# Shaping a minibinder for a Lon N-terminal domain

Our target is a Lon N-terminal domain-containing protein from Actinomycetes: MDLLPMFPLGAALLPGSPLLLQVFEPRYLAMMRDVVGGDRQFGVVLIERGVEVGGGDQRFSIGTVATIDQLRPMPGGRMGLLARGGDRFEVVQWLPDDPYPRAEVRLVPALEWSSEQASRLTETEHVVRRALAVMSEYHEHLWPSDVELSDDPVSRSWQLAGIAPLGALDHQTLLRSATVDELLESTARLTTEALDLLPMQFPDDPA

We start from this 66-residue minibinder: MSEELKELVEWAKEVFLEMRRDKDPDAGFLQMIIHSDDPDEDKIIRIFKPKGGDDDDLVTVTFKAR

Co-folded model of the target and the binder:
Amino acid sequence: MDLLPMFPLGAALLPGSPLLLQVFEPRYLAMMRDVVGGDRQFGVVLIERGVEVGGGDQRFSIGTVATIDQLRPMPGGRMGLLARGGDRFEVVQWLPDDPYPRAEVRLVPALEWSSEQASRLTETEHVVRRALAVMSEYHEHLWPSDVELSDDPVSRSWQLAGIAPLGALDHQTLLRSATVDELLESTARLTTEALDLLPMQFPDDPA
Amino acid sequence: MSEELKELVEWAKEVFLEMRRDKDPDAGFLQMIIHSDDPDEDKIIRIFKPKGGDDDDLVTVTFKAR
Repeated sequence: MDLLPMFPLGAALLPGSPLLLQVFEPRYLAMMRDVVGGDRQFGVVLIERGVEVGGGDQRFSIGTVATIDQLRPMPGGRMGLLARGGDRFEVVQWLPDDPYPRAEVRLVPALEWSSEQASRLTETEHVVRRALAVMSEYHEHLWPSDVELSDDPVSRSWQLAGIAPLGALDHQTLLRSATVDELLESTARLTTEALDLLPMQFPDDPA
Repeated sequence: MSEELKELVEWAKEVFLEMRRDKDPDAGFLQMIIHSDDPDEDKIIRIFKPKGGDDDDLVTVTFKAR
């Protein structure tokens, strides 16, 4: 429904998440000028470098609107960009670049909280924090298991998805969630699968 | 680390502390992507407060995205 300038990235942007970017390419600098002159909004979608044509295109169909909070000039003609993820969207149709990527999009409804989801949130949080604690013994670049999260349960659910020890493709899968229950269930399941792979990568000789 | 990367890290720290000062509900942690023309050379900056630390004790981690 809406025409949206698009910034394809190597990572998915989850709702509520801050995003800091360095912008240097002339087409994206032009995009930033247009966006700031308008409503300060652009779309973020995951790009999977090296993915062959076909099935990989479905991974570009859901993204997140980013709203620019700050721009800062940087050395070498670059711009620093601070934005925040908001509503999700589906791509209806990509348009030709001019000079930057653009798409027609349709907004996706925000996830809604229900108190019946509270135990699932608690369970998922335990799974994610345990996985971070266990896996940190093997990986240097995980979030600490005690990272502070939002008191808002929908925001907390997205944050759990973001800090879980998962890759970009898994984050893209979670971004497609239609309900908080689906988001939480999928986050827990994918996190448990990541934990189950540890014995295969790092010999863990239980007595 | 390069002077450009140091400047970006300092800016990210400024942003993180501002978010915490303003009690932003998402101010538990911050990640920045340094985009390059080769996505395999993108860098990630992560900022968080260490366990038991305060805002003066921020941890900054920088690594290649791939």

The site centers on a target strand carrying L19, L20, L21 and Q22. The binder's first strand pairs with it, while the binder's helix lies over the target's L20, M74 and L82. Nearby, a target loop presents H141, W143, D146 and E148.

Every complex we discuss is a computed model, and every binding outcome is a prediction drawn from those models, with nothing measured. Each design modifies the best one so far, which we call the baseline.

## The helix and the loop that follows it

We begin with L8F, in the binder's helix, where leucine rests against the target's Q22 and M74. The result is a better predicted binder and becomes the baseline. Phenylalanine reaches the target's L20, L21, Q22 and G80, so the larger ring probably fills this mostly nonpolar patch more completely.

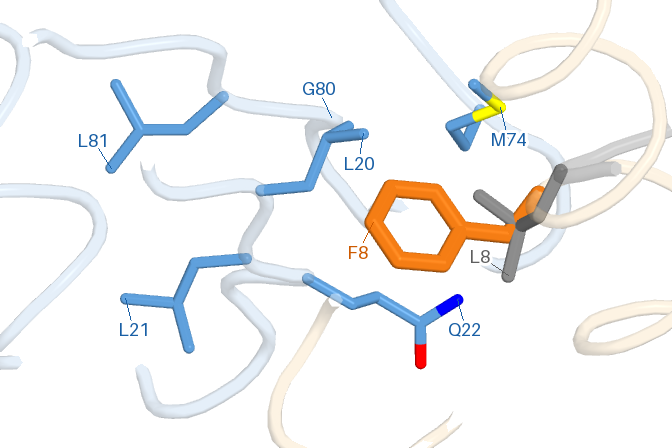
L8F near the target's L20, L21, Q22, M74, G80 and L81, with the old side chain gray, the new one orange and target residues blue. Throughout, dashed lines are the polar contacts of just the one model drawn; the text goes by what most predictions agree on, which may be fewer bonds.

In the loop after the helix, A27R replaces an alanine that has no lasting contact with the target. By the model, this design is more likely to bind, and we keep it. Arginine forms a salt bridge with the target's E148, and the backbone of the binder's P25 gains a hydrogen bond to Q159. The new charge pair plausibly anchors the loop.

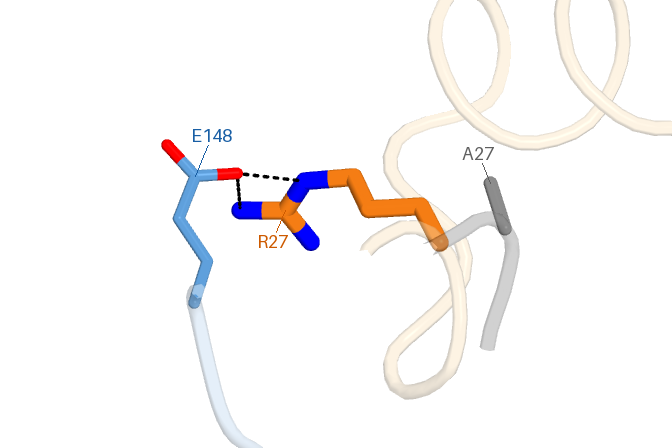
A27R with the target's E148.

## The strands and their edges

F63Y adds a hydroxyl to a ring in the binder's third strand that leans on the target's H141. This is a poorer predicted binder, so phenylalanine stays. Tyrosine still meets H141, while the binder's K51 loses a hydrogen bond to S145. The contacts offer no clear reason why the hydroxyl should hurt.

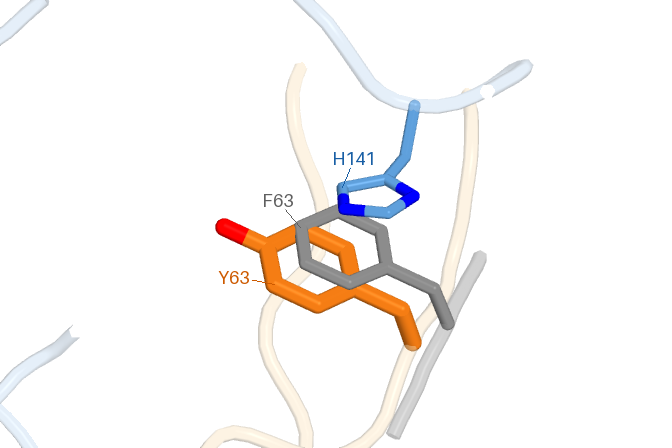
F63Y with the target's H141.

Just past the first strand, we combine H35E and S36G. The histidine touches the target's F24 and hydrogen-bonds to E25, while the serine only brushes F24. The model makes this design much less likely to bind, and we drop it. Glutamate keeps neither of histidine's interactions in any firm form. An acid near E25 may be repelled, and glycine may loosen the loop, but we cannot separate the effects.

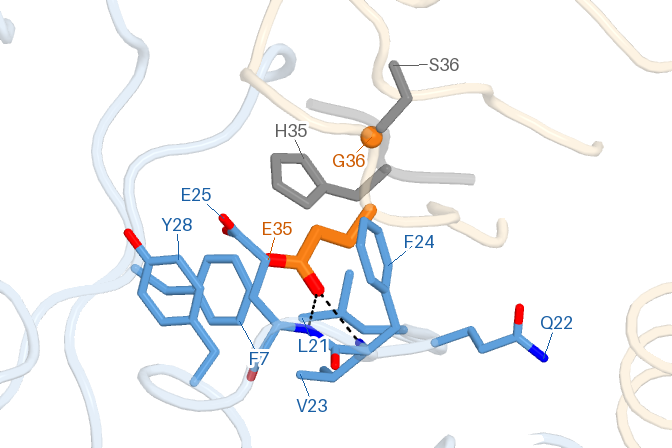
H35E and S36G near the target's F7, Q22, F24, E25 and Y28.

Within the first strand, Q31L replaces a glutamine lying against the target's W143. We get a much poorer predicted binder and leave it behind. Position 31 gains a backbone hydrogen bond with the target's L20 but loses W143. Glutamine's longer, flat-ended side chain may suit that ring better than a branched leucine does.

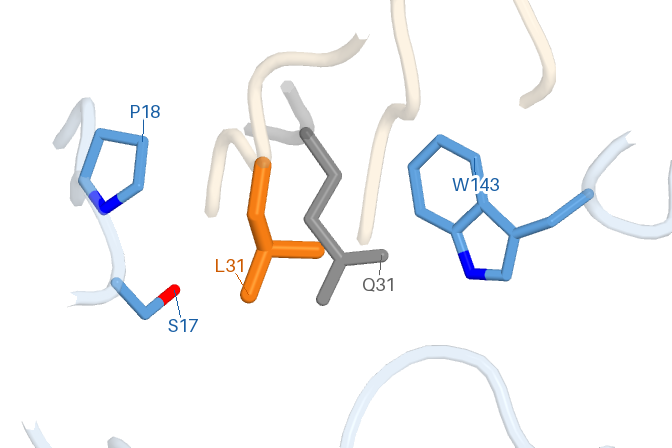
Q31L with the target's S17, P18 and W143.

## Charged positions around the site

Now we pair two loop substitutions, R27S and K51R. The arginine bridges to the target's E148, and the lysine hydrogen-bonds to S145 and touches D146. This design is far less likely to bind, by the model, and the baseline stands. R51 forms a salt bridge with D146, but S27 has no stable partner. Losing the E148 bridge is a plausible cost, given the earlier gain from A27R.

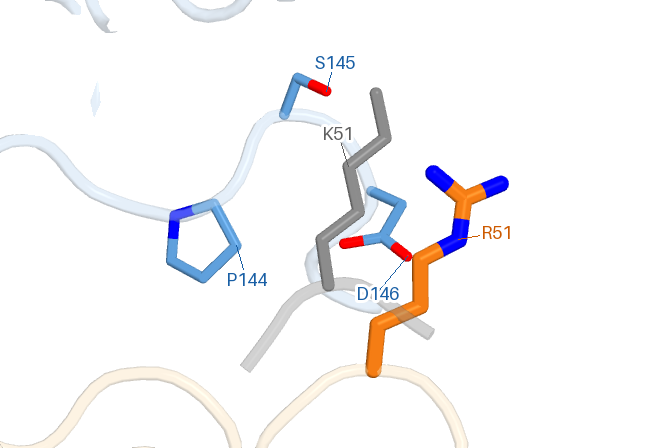
K51R with the target's P144, S145 and D146.

E4D shortens a helix glutamate that contacts the target's P75 and R78. With it comes K49F, at a loop lysine that grazes P144 and D146. Together they give a much poorer predicted binder, and neither is kept. Aspartate makes a salt bridge with R78, yet the binder's E14 loses its bridge to R72, and F49 finds no partner. One new charge pair does not guarantee a better interface.

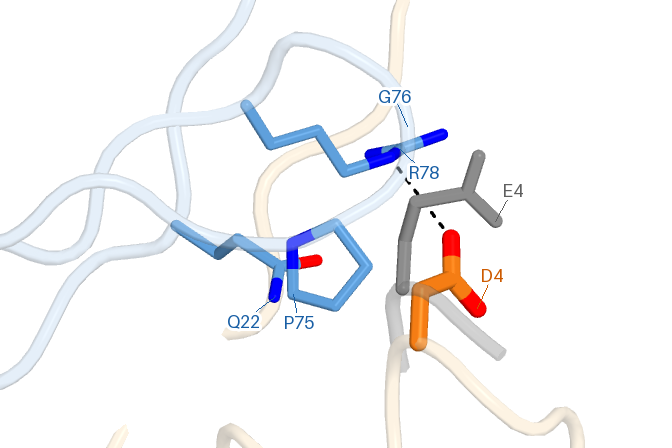
E4D with the target's Q22, P75, G76 and R78.

D24T and D26Q neutralize two loop aspartates that both pair with the target's R84. D26 also touches P18 and hydrogen-bonds to Q159. By the model, binding becomes much less likely, so we discard the pair. T24 loses touch with the target, and Q26 retains only P18. Removing both partners of R84, along with the Q159 bond, may be more than this loop can afford.

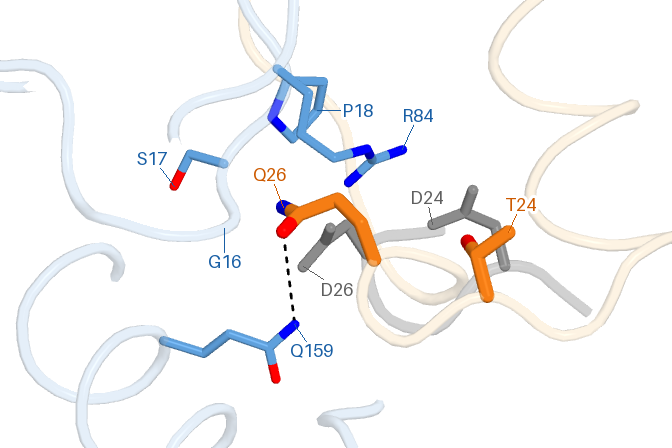
D24T and D26Q near the target's G16, S17, P18, R84 and Q159.

## The helix face and the central loop

W11E changes a helix tryptophan that spreads across the target's L20, Q70, R72, M74, G80, L81 and L82. It yields a far poorer predicted binder, and tryptophan remains. Glutamate only skims M74. A smaller, charged side chain presumably cannot replace a broad ring on this largely hydrophobic surface.

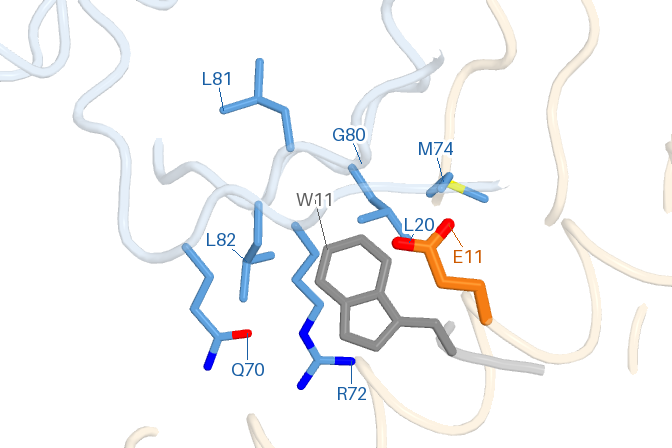
W11E with the target's L20, Q70, R72, M74, G80, L81 and L82.

R27K keeps the positive charge at the binder position that bridges to the target's E148. The design is much less likely to bind, according to the model, and we retain arginine. Lysine hardly reaches E148, and the bond from the binder's P25 to Q159 disappears. Charge alone seems insufficient: arginine's reach and forked hydrogen-bonding tip probably matter.

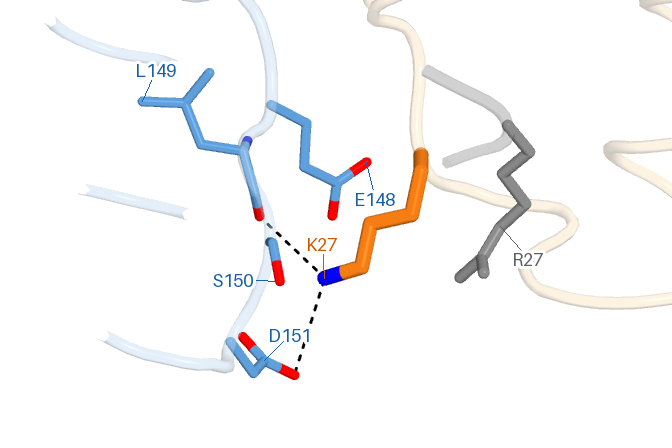
R27K, with the old binder laid onto the new pose, near the target's E148, L149, S150 and D151.

M32F and I47W put aromatic rings into the first and second strands. The methionine sits on the target's L20, and the isoleucine lightly contacts W143. This is a much poorer predicted binder, and we set it aside. The model cannot place it on the target with confidence, so there are no new contacts to interpret. Crowding by either ring is only a guess.

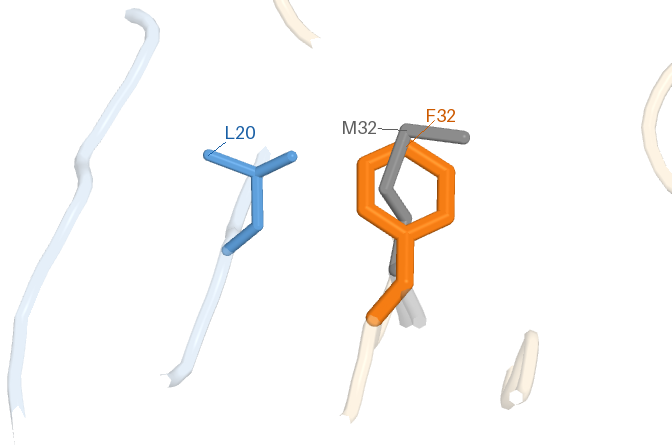
M32F with the target's L20.

Back in the loop, we try D26N with F29M. The aspartate engages the target's P18, R84 and Q159, while the phenylalanine lies among W143, V147, L149, Q159 and I163. The combination is a better predicted binder and becomes our baseline. Asparagine gives up the R84 salt bridge but keeps P18 and Q159, and adds a hydrogen bond to the backbone of the target's G16. Methionine holds W143, Q159 and I163.

Either substitution could drive the gain. Unlike the earlier D24T and D26Q design, this one leaves the binder's D24 available to R84, which may make a neutral residue at 26 affordable.

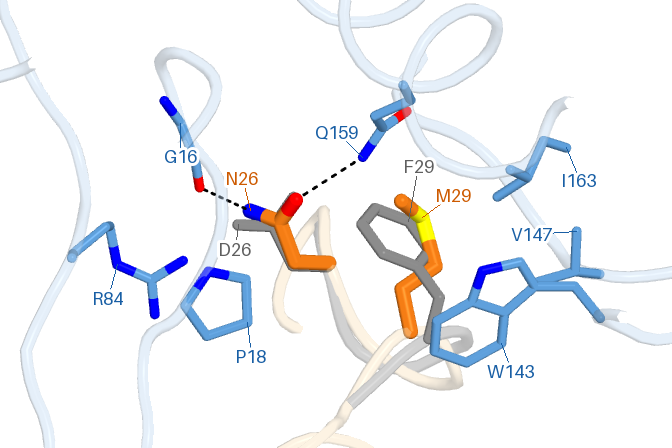
D26N and F29M near the target's G16, P18, R84, W143, V147, Q159 and I163.

## Along the helix and beyond the first strand

V9I in the helix and I34V in the first strand alter residues with no regular target contact. The design is about as likely to bind as the baseline, by the model, so we do not adopt it. Neither new side chain engages the target, which fits the lack of effect.

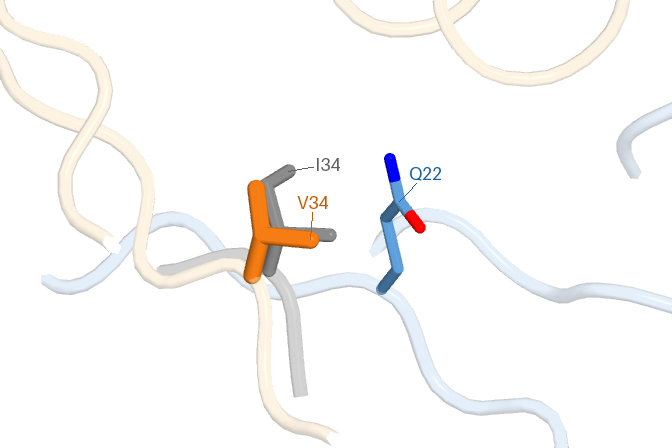
I34V with the target's Q22.

Next come A12G, at a helix alanine just grazing the target's L20, and D37E, at a loop aspartate close to the like-charged E25. The model finds this design more likely to bind, and we carry both forward. G12 still only grazes L20. E37 remains near E25 but now lies against F24. The binder's H35 trades F24 for Y28 and gains a backbone hydrogen bond with Q22. Extended strand pairing may explain the gain, though neither substitution is tested alone.

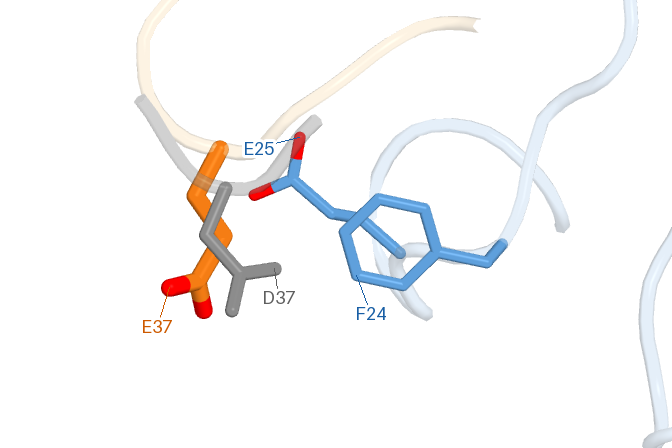
D37E with the target's F24 and E25.

V15I enlarges a helix valine that touches the target's L82. It is neither a better nor a poorer predicted binder, and valine stays. Isoleucine meets the same leucine, so the extra carbon seems to add little.

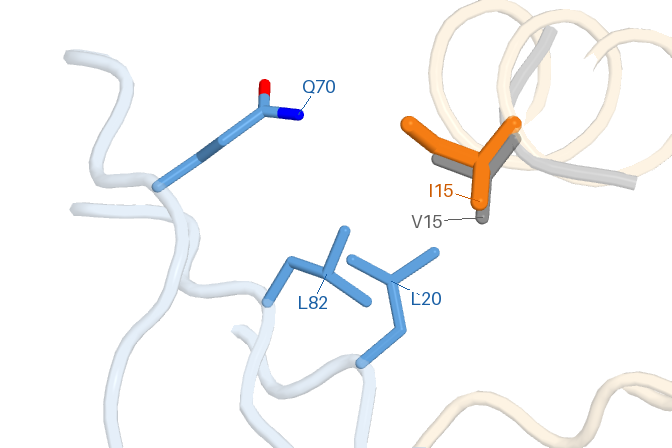
V15I with the target's L20, Q70 and L82.

S36E and E41D change a loop serine that skims the target's F24 and E25, and a loop glutamate with no consistent partner. By the model, the likelihood of binding is essentially unchanged, and so is our baseline. E36 only brushes F24 and D41 stays unengaged, suggesting that both positions have some latitude.

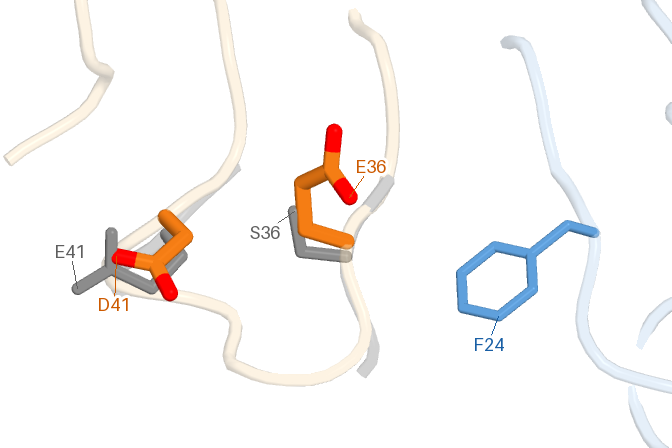
S36E and E41D with the target's F24.

E4A and R27Y replace the helix glutamate beside the target's P75 and R78, and the loop arginine paired with E148. This gives a poorer predicted binder, which we do not keep. Alanine retains P75 and makes a backbone hydrogen bond to Q22. Tyrosine rests against E148 without a salt bridge, and the binder's R20 loses its own bridge there. Leaving E148 unpaired is a plausible cause, though E4A may contribute.

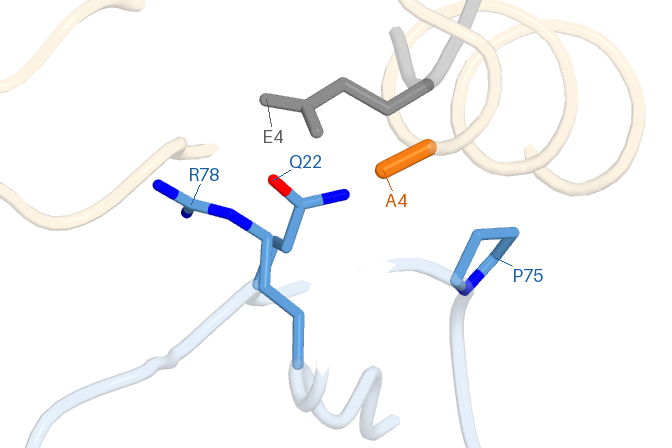
E4A with the target's Q22, P75 and R78.

## The interface as a whole

The best design carries L8F, A12G, D26N, A27R, F29M and D37E. It is a far better predicted binder than the start, with a confidently modeled interface.

Here is its sequence: MSEELKEFVEWGKEVFLEMRRDKDPNRGMLQMIIHSEDPDEDKIIRIFKPKGGDDDDLVTVTFKAR

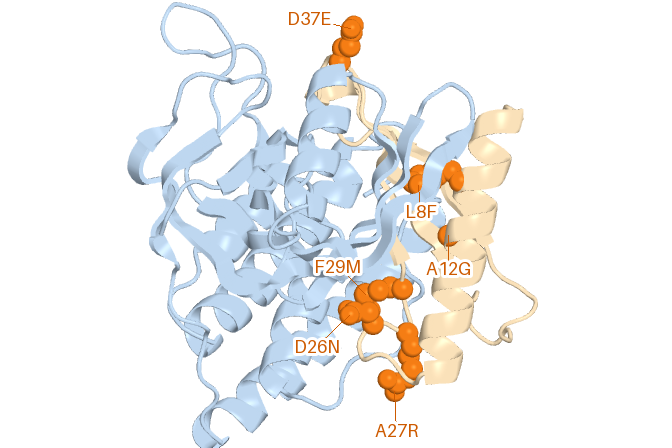
The final complex, with the target pale blue, the binder pale orange and side chains that differ from the start as orange spheres.

So what does this target want? The predictions favor large aromatics on the binder's helix, F8 and W11, covering the target's L20 and M74. They favor arginine at binder position 27, facing E148, and glutamine at 31, against W143. The best model also pairs the binder's I33 and H35 with the target strand through their backbones.

Support for other choices comes from paired substitutions: an acid at binder position 24 for R84, asparagine at 26 with methionine at 29, histidine at 35, and glycine at 12 with glutamate at 37. Positions 9, 15, 34, 36 and 41 tolerate the changes that left predicted binding level.

The predictions argue against glutamate at binder position 11, lysine at 27, leucine at 31 and tyrosine at 63. They also disfavor stripping both acids from beside the target's R84, or adding bulky rings at binder positions 32 and 47 together.